Engineer: The target is a putative bacterial endonuclease.

Target sequence: MVQHRYFVTIVANANRTIYIGVTSDLEQRIQQHSAKTFAGFTAQYGLSQLVYFEEFGDVRDAIEREKQLKGFRRAKKVALIEAQNPHWEDVAADWFS

Starting nanobody, numbered sequentially like the target: QVQLQESGGGLVQAGDSLRLSCAASGRTSSLYFMGWFRQAPGKEREFVAGIYLSISRRHYADFVKGRFTISRDNVKNTVYLQMNSLKPEDTAVYYCAANTRLVGVRRAESMSYWGQGTQVTVSS

Predicted structure:
Amino acid sequence: MVQHRYFVTIVANANRTIYIGVTSDLEQRIQQHSAKTFAGFTAQYGLSQLVYFEEFGDVRDAIEREKQLKGFRRAKKVALIEAQNPHWEDVAADWFS
Amino acid sequence: QVQLQESGGGLVQAGDSLRLSCAASGRTSSLYFMGWFRQAPGKEREFVAGIYLSISRRHYADFVKGRFTISRDNVKNTVYLQMNSLKPEDTAVYYCAANTRLVGVRRAESMSYWGQGTQVTVSS
């Protein structure tokens, strides 16, 4: 079966520092990060959460969108996040419960 | 704007099965979650089952464990609720619901769109 799903993600820490990336397996990546976060309560790892994502059927579109988002000024990135997630909550919080 | 249309409700006997359908139309690309809620007389709407559309993760309320299955048609914006081993306690109006927000997607007060509801009645 051919996988056709790619994701541009925005991850943020408690200070709302933004990290933008691309993945082909969002669920697995979140499960791996959640397990590490729960297992290690350290300041280094405790606060980065998925706050936004977009889905693509073609990896080239995802990469192009990632580049575009990385080029936005912070205010534009913030507006994008807050349109769908006004309080910067962990989007994945309920996925595995 | 998104419109949700339920179908498949009806009157059945305890132990029977029903399959509910919910077709979404309009600006469906903005949806992140679709699911089912139900409301029995004198009660609040309660979550039954739902699916996160981007990751195909399914969730079920505890009271339906093993009896109900949610599924999605990958090429249509339609979700299905297969209800097996129905009990009189399952009698309710079943509502399709959808959310455009990335968080709070399983709470009734957070839903962006609702269908009109379809009656399911299970006689003993």

Analyst: All structures and binding changes here are computed predictions, not experimental observations.

Engineer: The first trial changes the nanobody's CDR2 with Y52F/L53K. What happens?

Analyst: Predicted affinity decreases. The binder's Y52 rests against target W95, and L53 grazes target R5. The variant cannot be placed reliably, so the cause could be the missing hydroxyl or the new positive charge near an arginine.

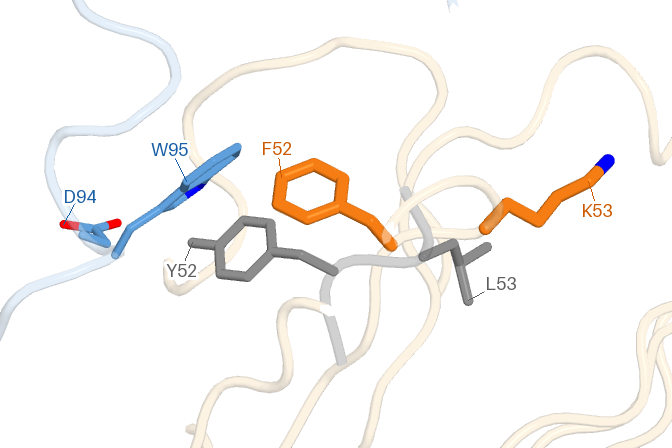
Y52F/L53K near target D94 and W95, with old side chains gray, new ones orange and target residues blue. Throughout, dashed lines are the polar contacts of just the one model drawn; the text counts only contacts that most of the models share.

Engineer: What about Y52L/L102V?

Analyst: This is predicted to weaken binding. L102, in CDR3, nestles among the target's Y52, F53, Q84 and V91. Both replacements are smaller and may leave gaps, though no dependable pose shows this.

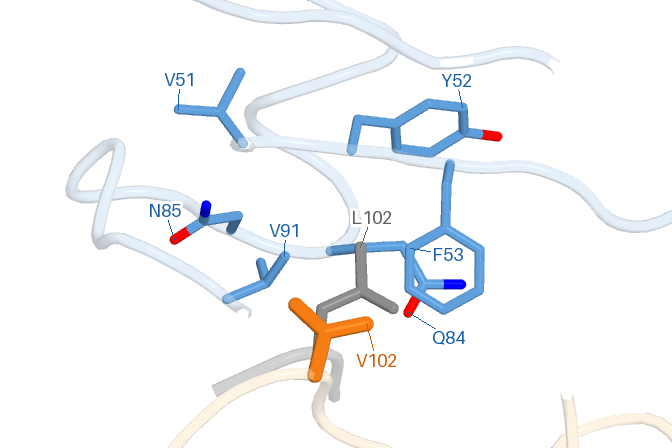
L102V beside target Y52, F53, Q84 and V91.

Engineer: And T100E/R101N in CDR3?

Analyst: Predicted affinity stays about level, and the parent sequence is kept. Position 100 skims target Q84 either way, while N101 gives up arginine's faint touch on target Q84 and P86. Neither original side chain seems essential.

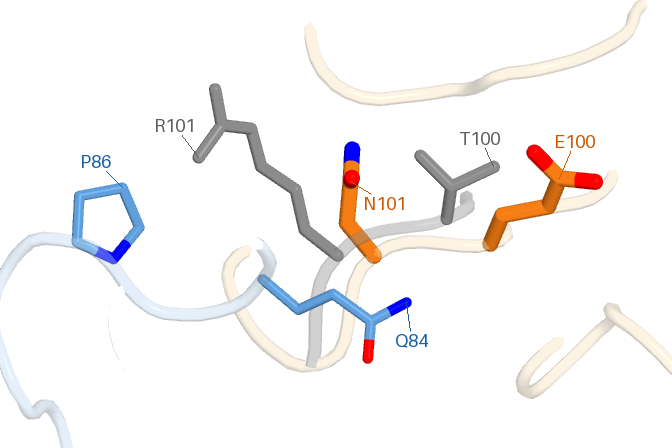
T100E/R101N near target Q84 and P86.

Engineer: How does H59F/R101K fare?

Analyst: It is computed to be unfavorable. H59, in CDR2, lies against target W95 and hydrogen-bonds to the target backbone at D94, W95 and S97. Phenylalanine cannot make those bonds, a plausible cause, but the pose is uncertain and position 101 changes too.

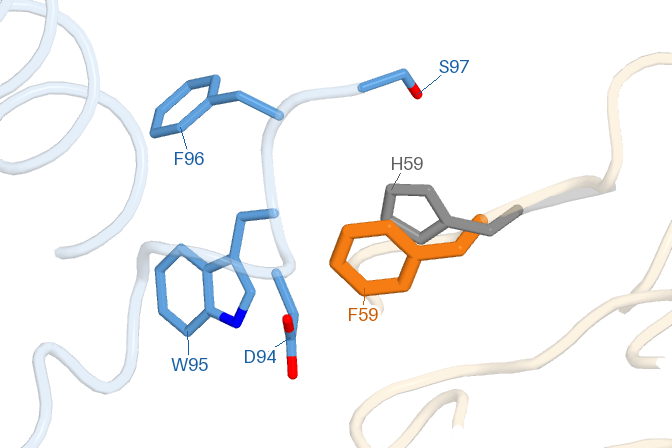
H59F beside target D94, W95 and S97.

Engineer: What does H59K/T100N/L102K do?

Analyst: The model sees little difference in binding, so the parent sequence stays. K59 keeps backbone hydrogen bonds to target D94 and S97, and N100 loses a marginal contact. K102 still lies along target F53 and V91 and hydrogen-bonds to Q84 and the F53 backbone, so its long chain may partly stand in for leucine.

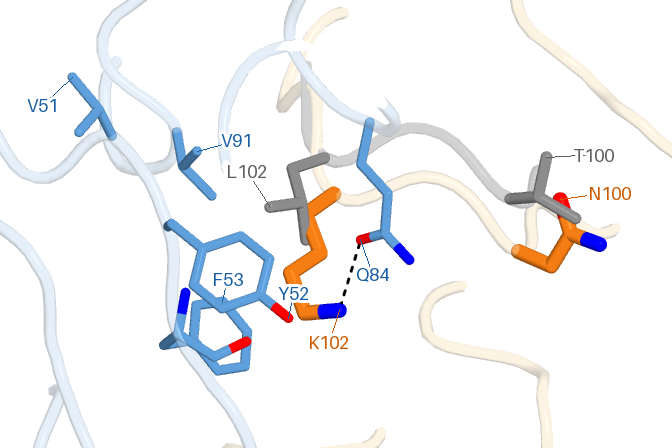
L102K and T100N near target F53, Q84 and V91.

Engineer: What comes of Y32R/L53M/T100S?

Analyst: Predicted affinity is essentially unchanged, and none is kept. In CDR1, R32 trades tyrosine's packing against target F53 for hydrogen bonds to that residue's backbone and to Q84. M53 and S100 hardly reach the target. Binder S54 loses its bond to target E55, so gains and losses may cancel.

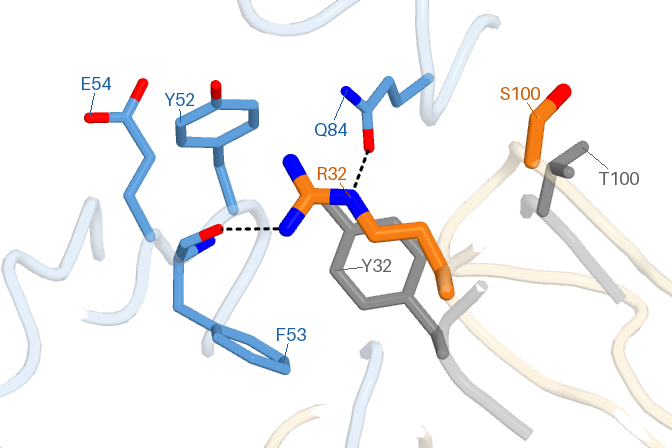
Y32R and T100S near target F53 and Q84.

Engineer: And Y32Q/L102W/V103Y?

Analyst: That variant is less likely to bind, by the model. Binder L102 and V103 both sit against target V91, and two large rings may crowd that spot. With no trustworthy pose and Y32 also replaced, this is only an inference.

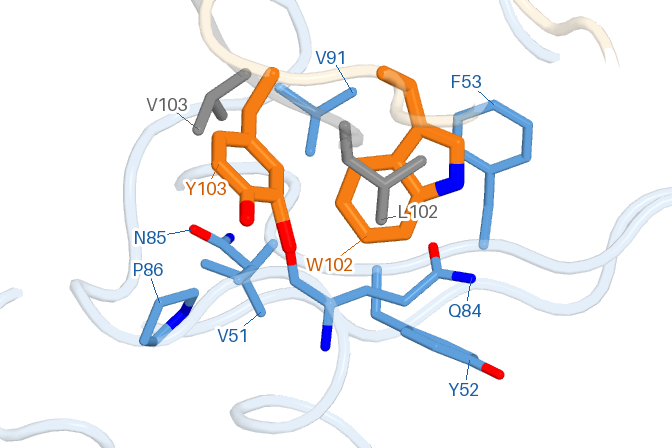
L102W and V103Y near target F53, Q84 and V91.

Engineer: What about Y32R/Y52W?

Analyst: Predicted affinity increases, and this becomes the parent sequence. R32 again bonds to target Q84 and the F53 backbone, while the broader W52 ring covers target D94 as well as W95. Binder G104 also gains a backbone bond to target D94. Y32R brought no gain in its earlier combination, which hints at tryptophan without isolating it.

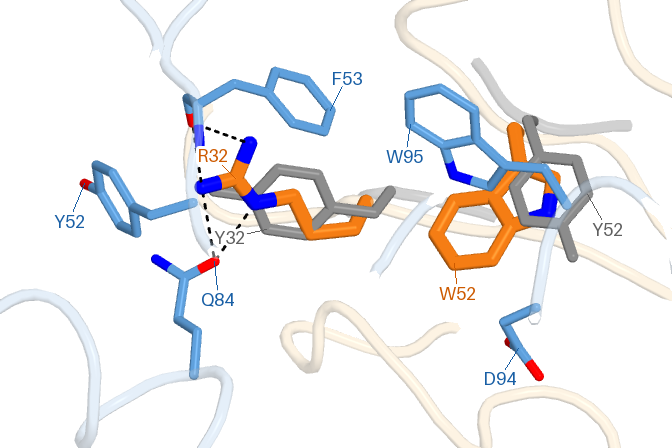
Y32R/Y52W with target F53, Q84, D94 and W95.

Engineer: From there, how does T100I/R106S do?

Analyst: It is predicted to impair binding. R106, in CDR3, forms a salt bridge with target D94 and hydrogen-bonds to S97, whereas the short, neutral serine holds no lasting contact. Position 100 stays marginal, so the lost arginine is the likelier cause.

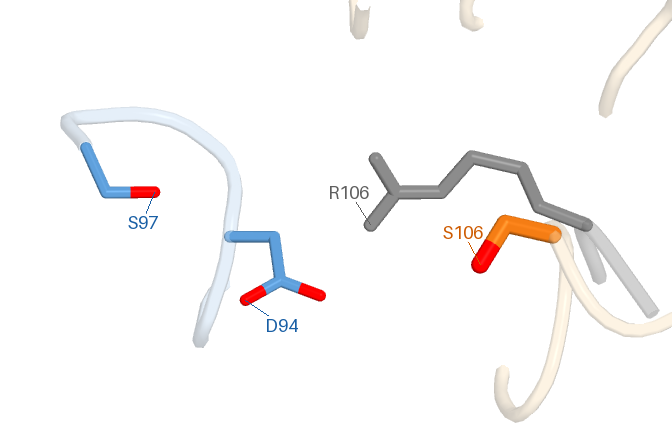
R106S near target D94 and S97.

Engineer: And S56G/L102A?

Analyst: Predicted affinity decreases sharply, and no reliable pose emerges. Alanine probably cannot fill leucine's place among target Y52, F53, Q84 and V91. Binder S56 has no stable contact, although glycine could loosen CDR2.

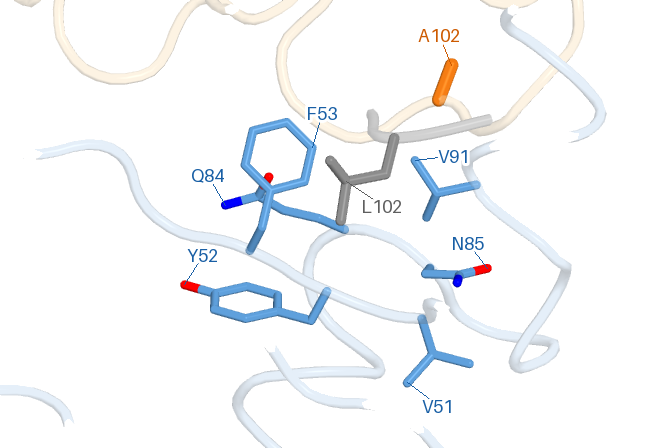
L102A, with the variant laid onto the earlier design's pose, near target Y52, F53, Q84 and V91.

Engineer: What happens with I55L/T100Y?

Analyst: The pair is computed to be unfavorable. In CDR2, L55 reaches target F7 and L26 in addition to isoleucine's partner W95, and Y100 only brushes target Q84. Binder H59 loses its bond to the target's W95 backbone, but the contacts do not clearly explain the decline.

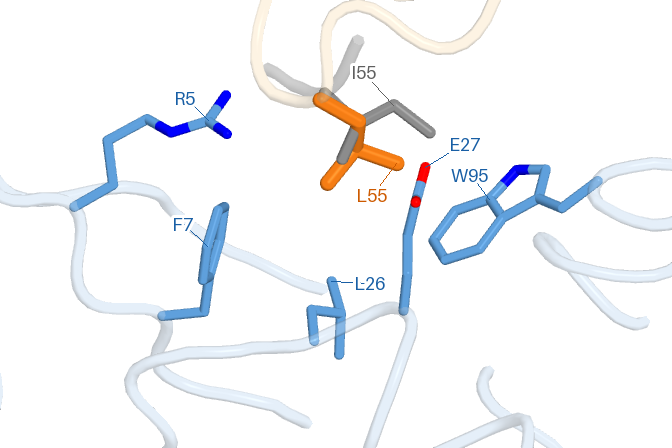
I55L among target F7, L26 and W95.

Engineer: How about L31I/R101L?

Analyst: This is predicted to strengthen binding, and both changes enter the parent sequence. L101 settles against target Q84, which arginine only grazed, suggesting that a compact nonpolar chain fits better there. Position 31 in CDR1 makes no persistent contact either way, though an indirect effect is possible.

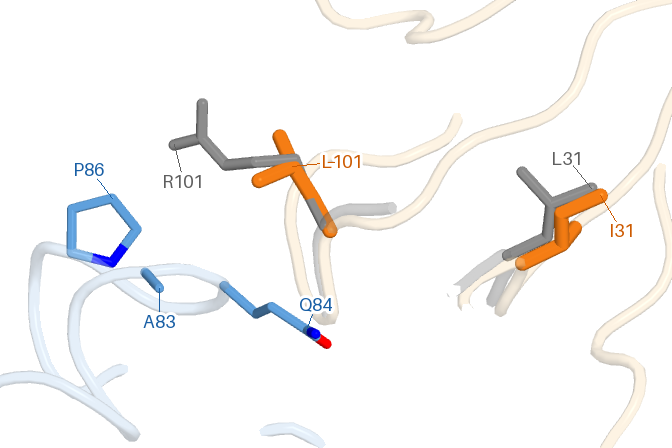
R101L and L31I, with target A83, Q84 and P86.

Engineer: What does S56A/L102M give?

Analyst: A large decrease in predicted affinity. M102 keeps leucine's contacts, including the backbone hydrogen bond with target Q84, and A56 loses just a light touch on target E27. Binder G104 and R106 lose bonds to target D94 and S97 respectively, but the contacts hardly account for so large a drop.

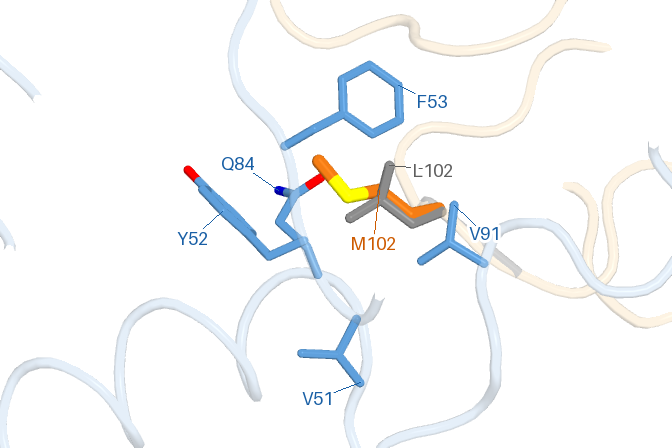
L102M among target Y52, F53, Q84 and V91.

Engineer: And S54L/L101A?

Analyst: The model finds this far less likely to bind and cannot settle on a pose. S54, in CDR2, fits against target F53, bonding to E55 and, through its backbone, to R5. Leucine may be too bulky and nonpolar there, while A101 would shrink the contact with target Q84.

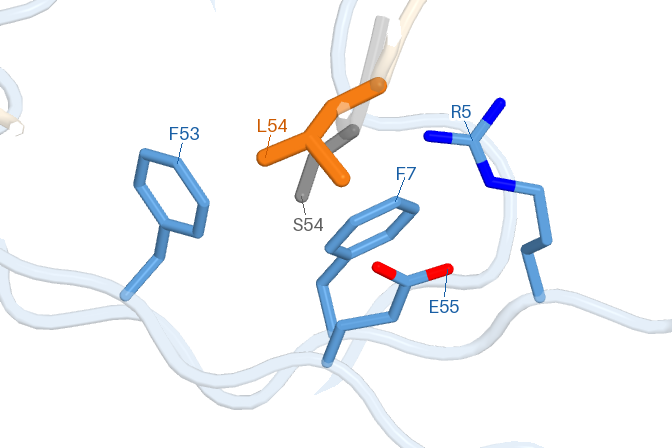
S54L beside target R5, F53 and E55.

Engineer: How does R32K/I55V turn out?

Analyst: It is computed to be strongly unfavorable. K32 keeps the charge but loses the hydrogen bonds to target Q84 and the F53 backbone. V55 still meets target W95 and adds F7. Arginine's forked tip may matter more than charge, though valine could share the blame.

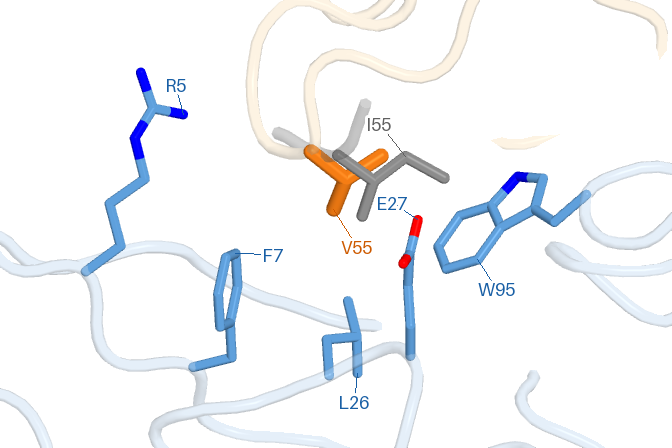
I55V near target F7 and W95.

Engineer: What about R32T/L102G?

Analyst: Binding is predicted to weaken greatly. T32 touches target F53 but makes neither of arginine's bonds, and G102 retains only a glancing contact with target V91. Binder L101 picks up target Y52 and N85, apparently without compensating.

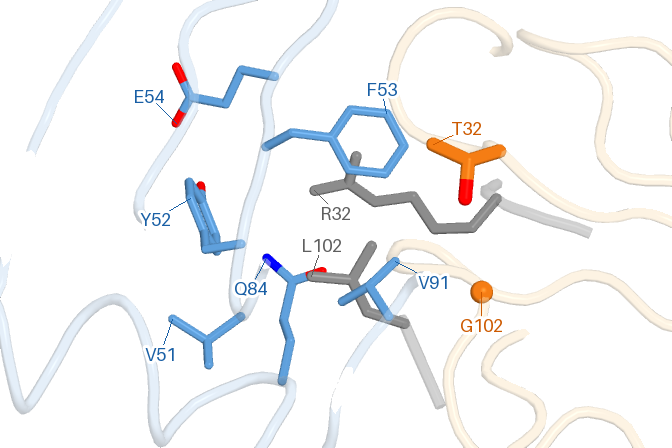
L102G and R32T near target Y52, F53, Q84 and V91.

Engineer: And L53S/S56D/M111Y?

Analyst: These are predicted to improve binding, and the parent sequence takes all three. S53 loses leucine's faint contact with target R5, D56 lies loosely near target R5 and E27, and Y111 in CDR3, like methionine, has no lasting contact. Binder W52 gains packing against target F53 and V91, but it does so in some unfavorable variants too, so the gain remains unexplained.

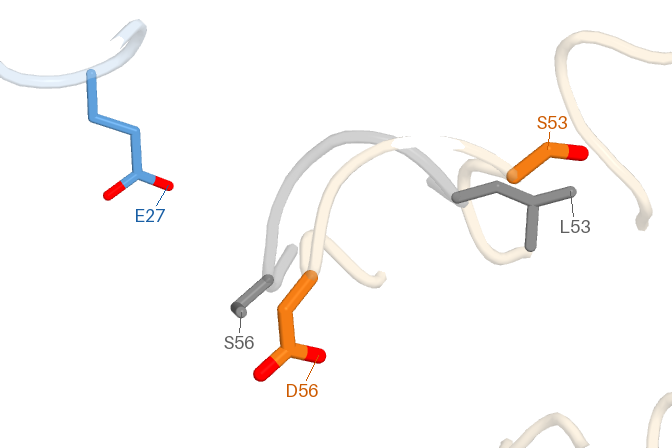
S56D and L53S, with target E27.

Engineer: What happens with R32N/T100D?

Analyst: Predicted affinity decreases steeply. The shorter N32 only skims target Q84, losing the bonds to it and to the F53 backbone. D100 gains a backbone bond to target Q84, which seems not to make up for them.

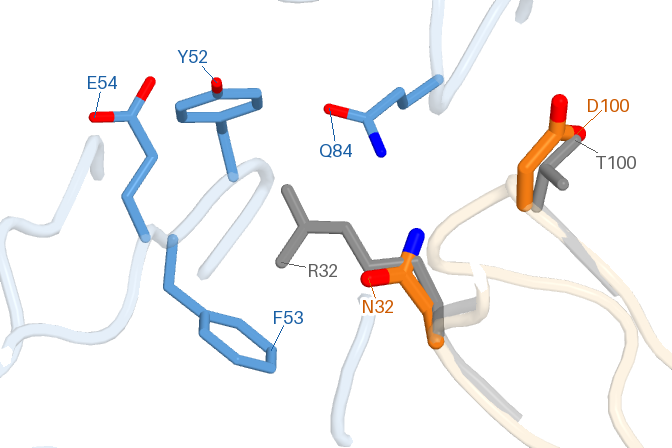
R32N/T100D near target F53 and Q84.

Engineer: Which design is best overall?

Analyst: The one carrying L31I/Y32R/Y52W/L53S/S56D/R101L/M111Y. Its predicted binding is far better than the starting design's, with moderate confidence in the interface.

Its sequence: QVQLQESGGGLVQAGDSLRLSCAASGRTSSIRFMGWFRQAPGKEREFVAGIWSSIDRRHYADFVKGRFTISRDNVKNTVYLQMNSLKPEDTAVYYCAANTLLVGVRRAESYSYWGQGTQVTVSS

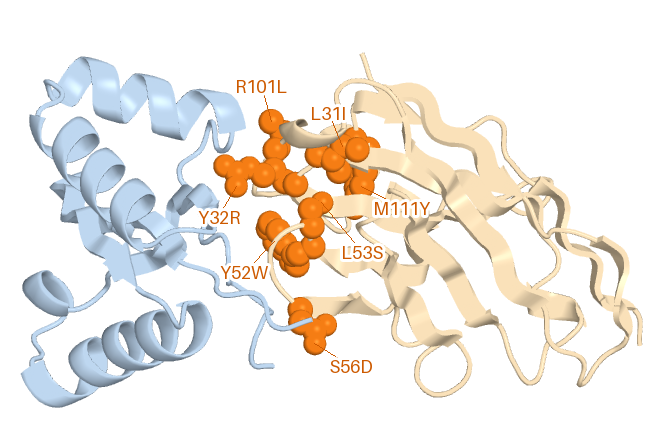
The whole final complex, with the target pale blue, the binder pale orange and side chains that differ from the start as orange spheres.

Engineer: So what does this target want from a binder?

Analyst: The predictions favor nonpolar cover of the target's Y52, F53, V91 and W95. Binder W52 supplies a broad ring, I55 meets target F7 and W95, and L102 and V103 provide moderately sized aliphatic chains, with L101 against target Q84.

Around these, they favor polar anchors: binder R32 bonding to target Q84 and the F53 backbone, and R57, R106 and R107 forming salt bridges with target E27, D94 and E89 respectively. A small polar residue appears to suit binder position 54, and a hydrogen-bond donor position 59.

They disfavor shrinking binder L102, putting large rings at 102 and 103, replacing R32 with shorter chains or removing R106. Even conservative swaps at 55 and 102 appear in unfavorable variants. Since every trial combines changes, these preferences for individual positions remain inferences.